Side-chain choices in an antibody against a ketosteroid isomerase-like protein

The target is a ketosteroid isomerase-like protein from Microbacteriaceae: MTDSLPTDRSTSEMTPEVLAAFSDAWTRHDLEALMSHVTDDCVYSASVGPEPGQTWSGKEQVREGFAIMLAFDTGHERHEEENPIIAGPRGAATWSFTGPGPDGTTQTTRGCDIYEFRGGKIARKDAFRKVYQADLHQ

The starting binder is an antibody Fv with these variable domains: VH: QVQLQESGPGLVKPSQTLSLTCSFSGFSLDESENGVGWIRQPSGKGLEWLAHIEYDDDRSYNPSLKSRLTISKDTSKNQVSLKITSVTAADTAVYFCAHILFLIPAMDYWGQGTLVTVSS VL: DIQMTQSTSSLSASVGDRVTITCRASQSVNRILNWYQQKPGKAVKLLIYYASKLQSGVPSRFSGSGSGTDYTLTISSLQQEDFATYFCQQISGGVSTFGQGTKLEIK

Backbone model:
């Protein structure tokens, strides 16, 4: 029996406009805007930290994780891909940070996020950062 | 049991370059999340952050001093160095190094400090 | 640049007193705010991180609170060994800023 969706839950799908607003909140370092886009049970895995990456679960911990990562990324210019992938309850976006590197030259660090969506909000954000390794072909 | 120890020249003449070394144990600058920072304190005054260096060689400098500062690391020796060019009497201070956990973020362990006096 | 202001440079108190030390940031630091203790002849010691989390080995009489721009360090019952200078700190983008310090003296 295909039943009605629960009346207490949002059935709204994620839209490009809502996901762009979340991305813009990262660029503006707007913690309250970021928090308005996540579910109460959100899981956030950062692109850095000890193996396999720092993870925060639930709204209180995710707020802490977002604040830490906003502080970590301060001083770098954020760039977000205009057309993220949205496929129902899943999605992906690429991003980059550009800023001064160790030798004073401008460096760009690239990464991506893998999402789970629920009710037009982010239920999971799993972030990955490309590692530069100068001696890869030695 | 993270430990850090600063070493420096004690006395430096004006206009010279001050070189400081932080020797540490109990962590590696090859491991993610770790960093080392330098902080100074002139006599009777507050703490002034100078620079950090991270495990991935990312470096940050106090903007008001950036043109005079160079931080570097030698991970095989567990050492971090700081150079300050063109010193004046205003650079007379106790110099500390500290371990940084960047995903806290905080300076959780400090050395005892080393006094550097700039005097003719 | 974020400025950190500790409006009280020196504070006198007696053993057993409840002591509150304040720190104000020039803009919101989102609880990325640490407290340090400095005693003469001793290494600087981290007490509190992320505004309210107690560092390992720090006595439970120390606590931190606050959000946005306004933060406090509280010592619930002052002990002889707590006479020291206390500094707040913020870190963002690899740049760190300390408050000027509050010296806690015996009355």
């Amino acid at each position: 029996m295909t039943d009605s969706l629960p009346t207490d839950r949002s059935t709204s799908e994620m839209t490009p406009e809502v996901l762009a607003a979340f991305s813009d909140a990262w660029t503006r370092h707007d913690l309250e805007a970021l928090m308005s886009h996540v579910t109460d049970d959100c899981v956030y895995s950062a692109s850095v930290g000890p193996e396999p990456g720092q993870t925060w679960s639930g709204k209180e911990q995710v707020r802490e994780g977002f604040a830490i990562m906003l502080a970590f990324d301060t001083g770098h210019e954020r760039h977000e891909e205009e057309n993220p992938i949205i496929a129902g309850p899943r999605g992906a976006a690429t991003w980059s940070f550009t800023g001064p590197g160790p030798d004073g030259t401008t460096q760009t660090t690239r990464g991506c996020d893998i999402y789970e969506f629920r009710g037009g909000k982010i239920a999971r954000k799993d972030a990955f950062r490309k590692v530069y390794q100068a001696d890869l072909h030695q | 049991q993270v430990q850090l120890q600063e070493s420096g020249p004690g006395l430096v003449k004006p206009s010279q370059t001050l070189s400081l070394t932080c020797s540490f144990s109990g962590f590696s600058l090859d491991e993610s999340e770790n960093g080392v920072g330098w902080i100074r304190q002139p006599s009777g005054k507050g703490l002034e952050w100078l620079a950090h260096i991270e495990y991935d060689d990312d470096r940050s400098y106090n903007p008001s001093l950036k043109s005079r500062l160079t931080i570097s690391k030698d991970t095989s020796k567990n050492q971090v160095s700081l150079k300050i060019t063109s010193v004046t009497a205003a650079d007379t201070a106790v110099y500390f190094c500290a371990h940084i956990l960047f995903l806290i973020p905080a300076m959780d362990y400090w050395g005892q400090g080393t006094l550097v006096t700039v005097s003719s | 640049d974020i400025q950190m202001t500790q409006s009280t440079s020196s504070l006198s108190a007696s053993v057993g007193d409840r002591v509150t030390i304040t720190c104000r940031a020039s803009q919101s630091v989102n609880r990325i705010l640490n407290w340090y203790q400095q005693k003469p002849g001793k290494a600087v010691k981290l007490l509190i991180y992320y505004a309210s989390k107690l560092q390992s080995g720090v006595p439970s009489r120390f606590s931190g609170s606050g959000s946005g721009t306004d933060y406090t360090l509280t010592i619930s019952s002052l002990q002889q060994e707590d006479f020291a200078t206390y500094f707040c700190q913020q870190i963002s983008g690899g740049v760190s800023t300390f408050g000027q310090g509050t010296k806690l003296e015996i009355k």

The site on the target includes a mostly nonpolar helical surface running from Glu64 to Phe72, a loop carrying Val48, Gly49 and Pro50, and a strand segment from Pro100 to Pro102. Numbering is sequential along each chain and follows no antibody scheme.

All structures and outcomes here are computed, and none comes from a binding measurement. Each candidate is compared with the parent sequence, meaning the best design up to that point.

1. What happens with leucine in place of heavy-chain Arg59, a CDR-H2 residue resting against the target's Pro102? Predicted binding stays about the same, and the parent sequence is kept. Leucine meets the same proline, which suggests that this contact needs only a hydrocarbon surface and owes little to arginine's charge.

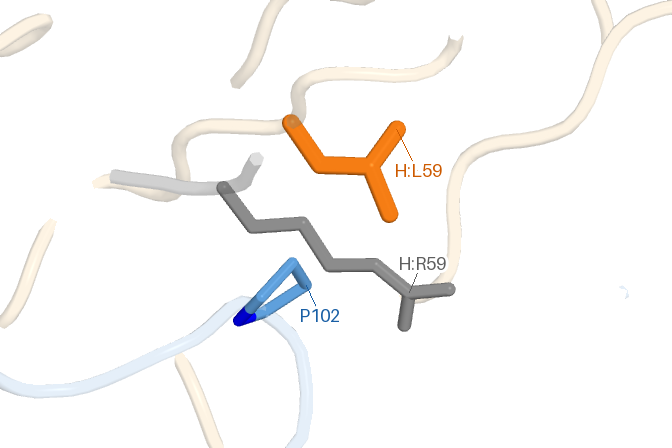
Leucine in place of heavy-chain Arg59 is shown near target Pro102, with the old side chain gray, the new one orange and the target blue. In every panel, a dashed line is a polar contact in that particular model; the text counts only contacts that most of the models share.

2. How does the design fare with methionine in place of light-chain Ser92, which lies in CDR-L3 against the target's Ala71? This replacement is expected to reduce affinity sharply and is dropped. The candidate cannot be placed reliably on the target, so its contacts are unknown. One plausible reading is that a long side chain does not fit where serine sits close to the helix.

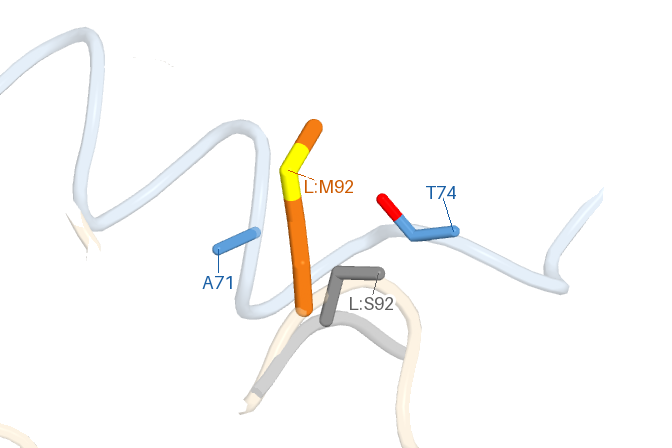
Methionine in place of light-chain Ser92 is overlaid on the parent's pose, beside target Ala71 and Thr74.

3. What follows from serine in place of heavy-chain Asp58, a CDR-H2 residue that only grazes the target's His76, Pro100 and Pro102? The change is predicted to boost binding greatly, and this candidate becomes the parent sequence. Serine makes no lasting contact with the target, so the contacts do not explain the gain. Removing a charge or some bulk may help the loop settle in this particular sequence context.

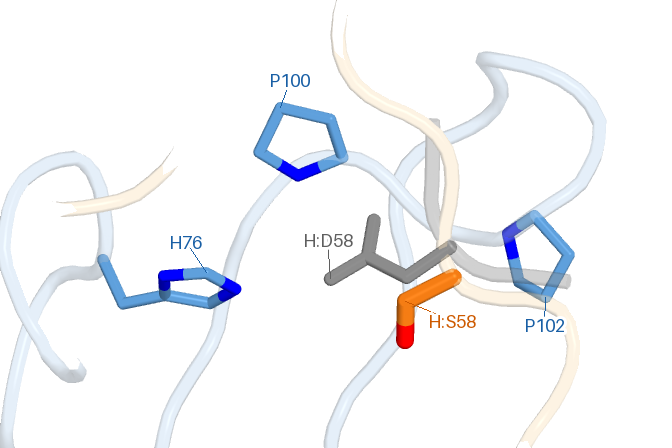
Serine in place of heavy-chain Asp58 is shown with target His76, Pro100 and Pro102.

4. What about proline in place of heavy-chain Arg59, which has no stable target contact in the new parent sequence? Proline is expected to reduce affinity, so arginine stays. The new ring touches the target's Gly101, while light-chain Ser92 loses a hydrogen bond to target Thr74. Proline restricts the backbone and lacks an amide hydrogen, either of which may be unwelcome at a position that accepts leucine.

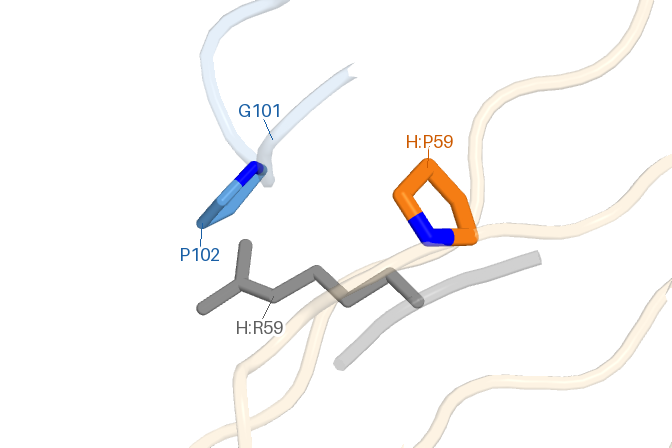
Proline in place of heavy-chain Arg59 appears beside target Gly101 and Pro102.

5. How does binding respond to glutamate in place of heavy-chain Asp57, a CDR-H2 neighbor of the target's Pro102? Little difference in affinity is predicted, and aspartate is retained. Glutamate keeps both the negative charge and the contact with that proline, so the position seems to have room for an extra methylene without profiting from it.

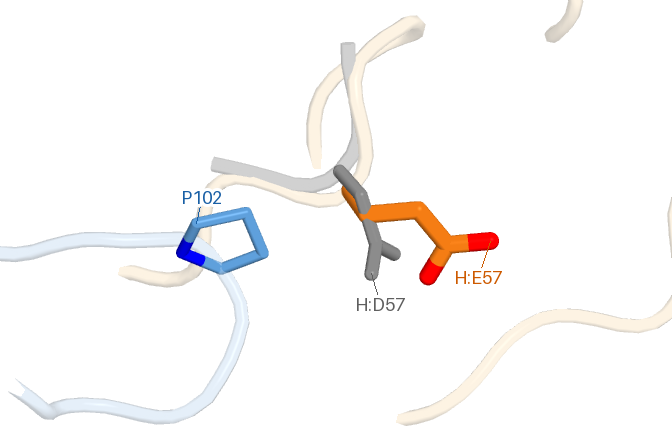
Glutamate in place of heavy-chain Asp57 is drawn with target Pro102.

6. What comes of tryptophan in place of heavy-chain Tyr55, a CDR-H2 residue with no consistent hold on the target? The replacement is expected to enhance affinity and is carried forward. Tryptophan lies against the target's Val48 and Phe72, probably because its larger ring system reaches nonpolar surface that tyrosine misses. Elsewhere, heavy-chain Pro105 now meets target Ile68, and light-chain Ser92 trades its hydrogen bond to target Thr74 for packing against that residue and Ala71.

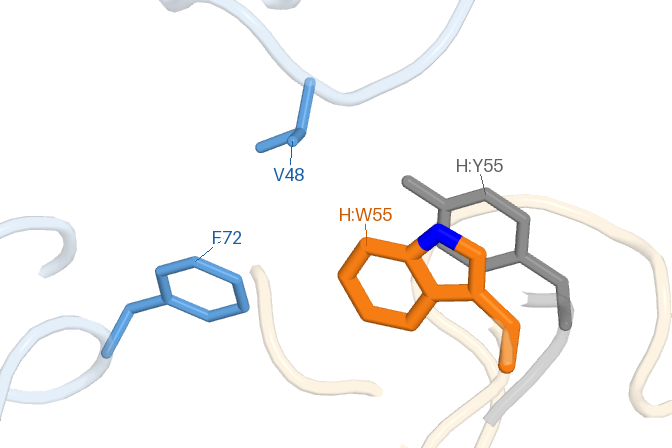
Tryptophan in place of heavy-chain Tyr55 is shown with target Val48 and Phe72.

7. What is the effect of proline in place of heavy-chain Ile104, which brushes the target's Ile68 from CDR-H3? It is predicted to diminish binding severely, and the parent sequence stands. Proline does settle against Ile68, and heavy-chain Glu33 and Phe102 gain contacts along the target's Val48 to Pro50 loop. However, heavy-chain Trp55 leaves target Phe72, while target Thr74 loses its packing with light-chain Ser92 and its backbone hydrogen bond with light-chain Gly94. The rigid residue may reshape CDR-H3 at the expense of neighboring loops.

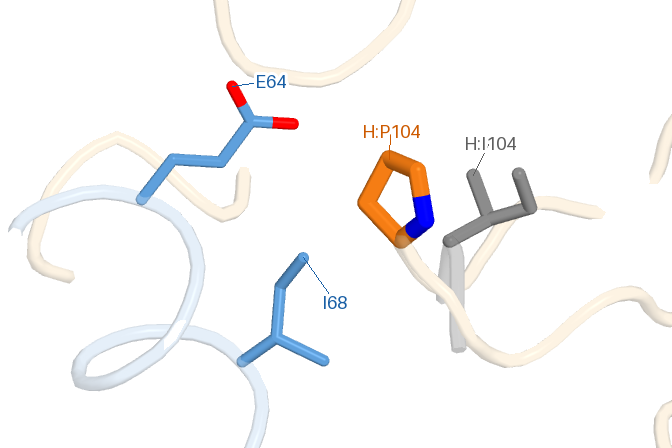
Proline in place of heavy-chain Ile104 appears with target Glu64 and Ile68.

8. How does a candidate fare with lysine in place of heavy-chain Pro105, the next CDR-H3 residue, which rests on the target's Ile68? A large loss of affinity is expected, so lysine is not kept. No dependable bound arrangement emerges. The likely difficulty is that a long, charged side chain faces a nonpolar helix surface, where it would need both space and a substitute for the water it sheds.

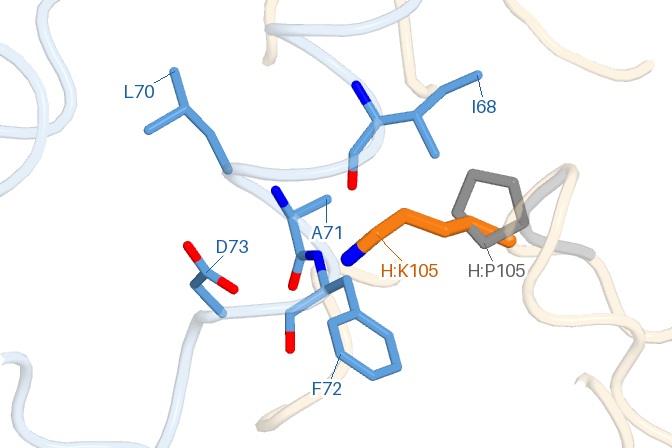
Lysine in place of heavy-chain Pro105 is overlaid on the parent's pose, near target Ile68, Ala71 and Phe72.

9. What happens when tryptophan in place of heavy-chain Glu33, which has no regular target contact, accompanies valine in place of light-chain Ile32, which touches the target's Ala67, Ile68 and Ala71? Together they are predicted to diminish binding, and neither is adopted. In CDR-H1, tryptophan reaches target Val48, Gly49, Pro50 and Met69, while in CDR-L1 the shorter valine loses Ile68. Heavy-chain Leu103 shifts from target Val48 to Gln54, and heavy-chain Arg59 parts from target Pro102. Thinner coverage of the helix or crowding by tryptophan could be responsible, but the pair does not separate them.

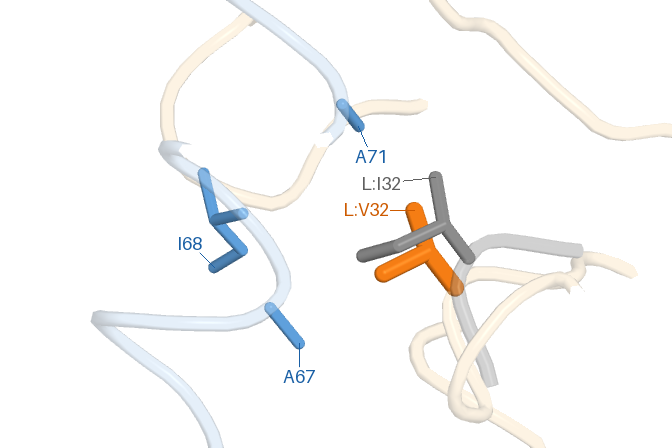
Valine in place of light-chain Ile32 is shown with target Ala67, Ile68 and Ala71.

10. What results from aspartate in place of heavy-chain Ser32, a CDR-H1 residue hydrogen-bonded to the backbone of the target's Gly49? Modelled affinity is essentially unchanged, and serine remains. Aspartate also bonds to that backbone and adds packing against the glycine, while the backbone bond between light-chain Gly94 and target Thr74 disappears. The gain and loss may roughly cancel.

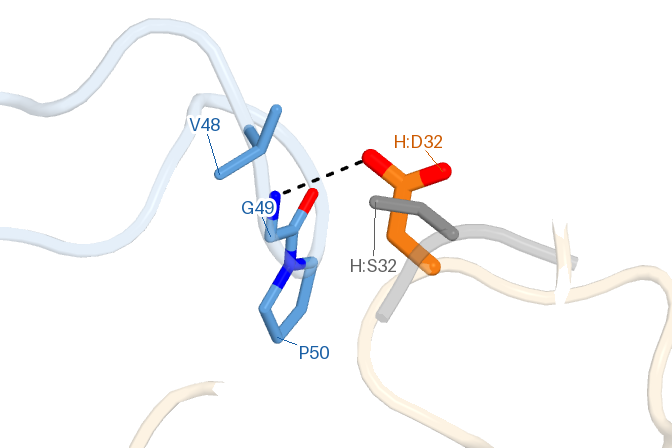
Aspartate in place of heavy-chain Ser32 is drawn beside target Val48, Gly49 and Pro50.

11. How does CDR-H2 respond to valine in place of heavy-chain Arg59, currently against the target's Pro102, together with alanine in place of heavy-chain Ser60, which has no persistent target contact? This pair is expected to enhance affinity, and both enter the parent sequence. Valine lies along target Pro100, Gly101 and Pro102, and its backbone forms a hydrogen bond with that of Pro100. Alanine stays out of steady contact. Valine's preference for an extended backbone may suit pairing with the target strand, although the credit cannot be divided between the replacements.

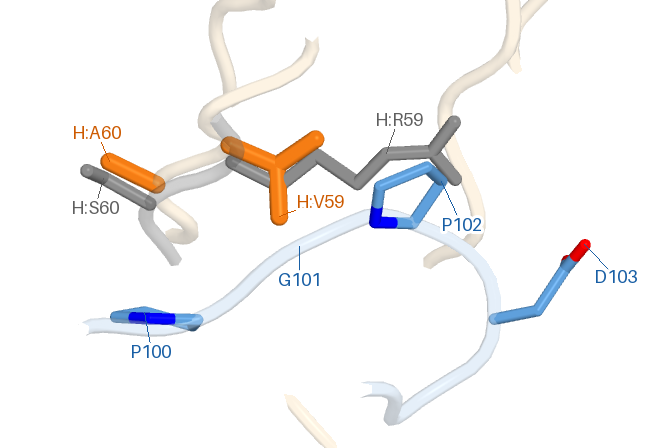
Valine in place of heavy-chain Arg59 and alanine in place of heavy-chain Ser60 are shown with target Pro100 through Asp103.

12. What about aspartate in place of heavy-chain Glu33, which now touches the target's Gly49, combined with aspartate in place of heavy-chain Ser58, which skims target His76, Pro100 and Gln107? The combination is predicted to diminish binding drastically and is set aside. The modelled complex is too uncertain for contacts to be read. Shortening the CDR-H1 side chain might put its charge in an awkward spot, and restoring the CDR-H2 charge might add a cost, but neither effect is isolated here.

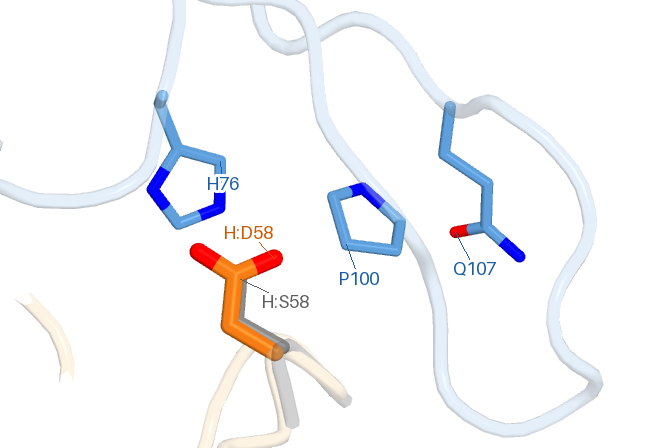
Aspartate in place of heavy-chain Ser58 appears with target His76, Pro100 and Gln107.

13. What follows from alanine in place of heavy-chain Pro105, which still rests on the target's Ile68? Alanine is predicted to boost binding and joins the parent sequence. It contacts target Phe72, as heavy-chain His52 and Glu54 now do too, and heavy-chain Ile53 reaches target Pro102. Meanwhile, light-chain Ser92 gives up target Ala71 and Thr74, and light-chain Gly94 loses its backbone bond to Thr74. A small, uncharged residue may let the heavy chain close around Phe72, a reading that also fits the result with lysine.

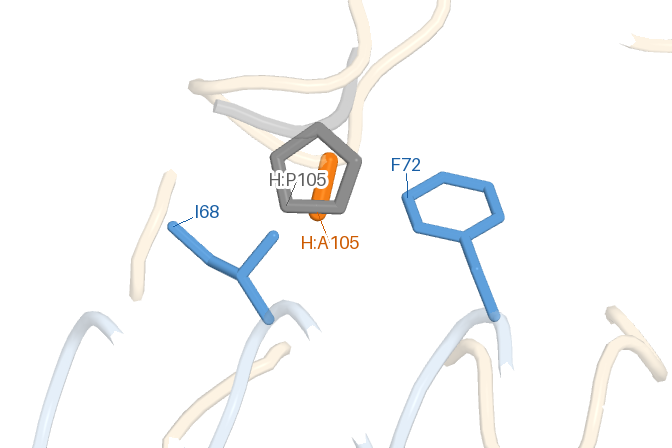
Alanine in place of heavy-chain Pro105 is shown with target Ile68 and Phe72.

14. What is the effect of leucine in place of heavy-chain Asp30, a CDR-H1 residue without a steady partner on the target? Predicted binding hardly moves, so the parent sequence is retained. Leucine meets Leu136 near the target's C terminus, and heavy-chain Leu29 and Trp55 gain backbone hydrogen bonds to target Gln133. On the other hand, heavy-chain Asp57 comes close to the similarly charged target Asp135, and heavy-chain Glu54 leaves target Phe72. These costs may offset whatever the peripheral contacts offer.

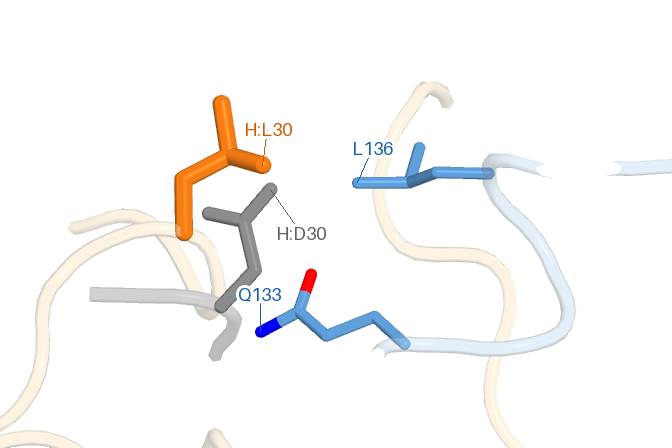
Leucine in place of heavy-chain Asp30 is drawn with target Gln133 and Leu136.

15. How does the design fare with only aspartate in place of heavy-chain Ser58, which now lightly touches the target's Pro100 and Gln107? Affinity is expected to stay about level, and serine is kept. Aspartate forms a hydrogen bond with target His76, which may compensate for any cost of its charge. Serine's large advantage in the third candidate thus seems to depend on the surrounding sequence. Suspicion for the twelfth candidate shifts toward heavy-chain Asp33, though the parent sequence has changed since then.

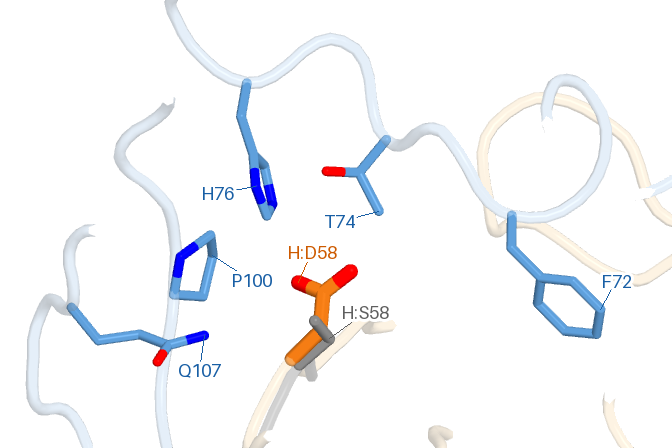
Aspartate in place of heavy-chain Ser58 is shown among target Phe72, Thr74, His76, Pro100 and Gln107.

16. What comes of phenylalanine in place of heavy-chain Glu54, a CDR-H2 residue lying against the target's Phe72? No clear change in binding is predicted, and glutamate stays. The new ring keeps that contact, but heavy-chain Ile100 loses target Phe72 and heavy-chain Leu103 loses target Gly49. The added aromatic bulk seems to displace existing packing as much as it supplies its own.

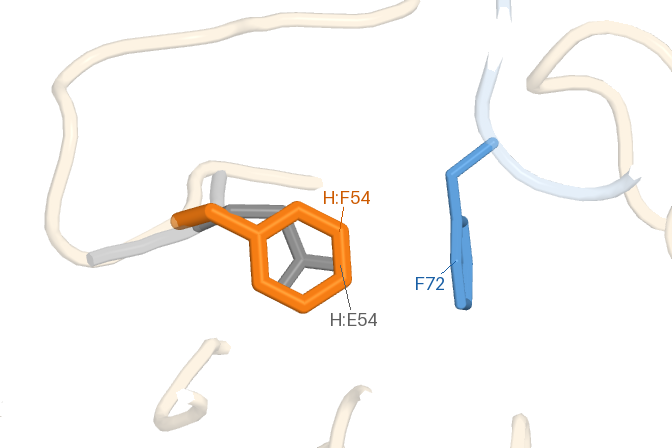
Phenylalanine in place of heavy-chain Glu54 appears beside target Phe72.

17. What happens with isoleucine in place of light-chain Gly93, whose backbone in CDR-L3 is hydrogen-bonded to the backbones of the target's Leu70 and Ala71? The replacement is expected to reduce affinity and is not adopted. Isoleucine touches target His29, but the backbone bonds are gone, as is a hydrogen bond between heavy-chain Ser72 and target Asp103. Glycine probably allows a close approach or a backbone shape that a branched side chain resists.

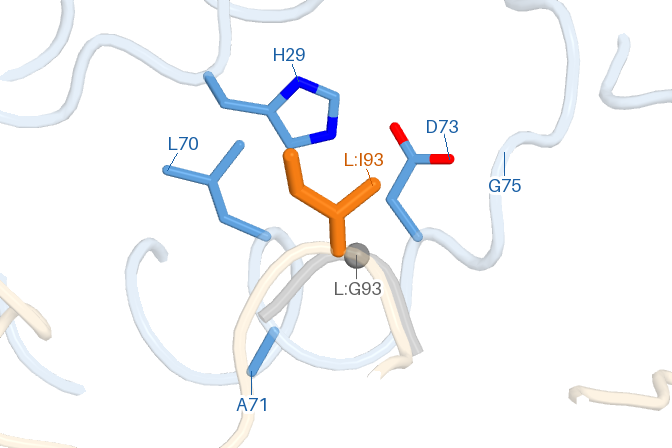
Isoleucine in place of light-chain Gly93 is shown with target His29, Leu70 and Ala71.

The best design overall is the thirteenth candidate: VH: QVQLQESGPGLVKPSQTLSLTCSFSGFSLDESENGVGWIRQPSGKGLEWLAHIEWDDSVAYNPSLKSRLTISKDTSKNQVSLKITSVTAADTAVYFCAHILFLIAAMDYWGQGTLVTVSS VL: DIQMTQSTSSLSASVGDRVTITCRASQSVNRILNWYQQKPGKAVKLLIYYASKLQSGVPSRFSGSGSGTDYTLTISSLQQEDFATYFCQQISGGVSTFGQGTKLEIK

It is predicted to bind far more strongly than the starting design. All its replacements lie in the heavy chain: tryptophan in place of Tyr55, serine in place of Asp58, valine in place of Arg59, and alanine in place of both Ser60 and Pro105.

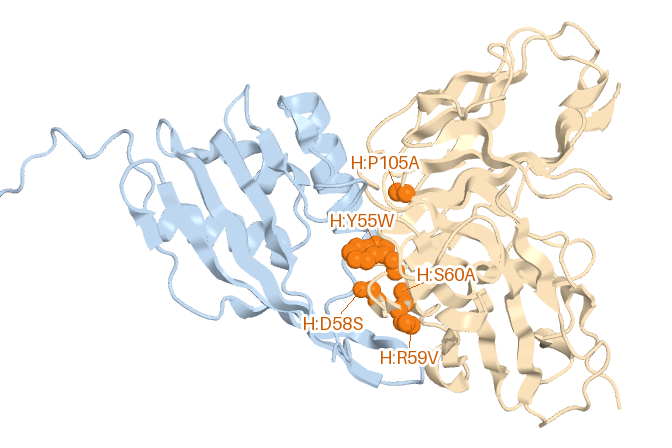
The whole final complex is shown with the target pale blue, the binder pale orange and the side chains that differ from the start as orange spheres.

The predictions favor a binder that fits closely around the target's nonpolar helix surface, especially Phe72. In the confidently modelled final complex, heavy-chain His52, Glu54, Ile100, Phe102 and Ala105 surround that ring, with a small, uncharged side chain preferred at position 105. A large aromatic is favored at heavy-chain position 55, where tryptophan ends up against target Val48 and Arg129. Light-chain Ile32 covers target Ala67, Ile68 and Ala71, light-chain Gly93 and Gly94 bond to the helix backbone, and light-chain Lys53 forms a salt bridge with target Glu64.

Along the target strand, the favored arrangement has heavy-chain Val59, accompanied by Ala60, bonding to the backbone of target Pro100 and lying against Pro102. Nearby, heavy-chain Asp56 pairs with target Arg129, and heavy-chain framework residues Thr70 to Ser72 engage target Asp103. Serine is the safer choice at heavy-chain position 58, although its advantage depends on context.

The predictions disfavor bulky residues in place of light-chain Ser92 or Gly93, lysine at heavy-chain position 105, and proline at heavy-chain positions 59 and 104. Changes to heavy-chain Glu33 and light-chain Ile32 call for caution, though they are tested only alongside other replacements. Extra contacts at the rim bring no predicted benefit when existing packing or backbone hydrogen bonds are lost in exchange.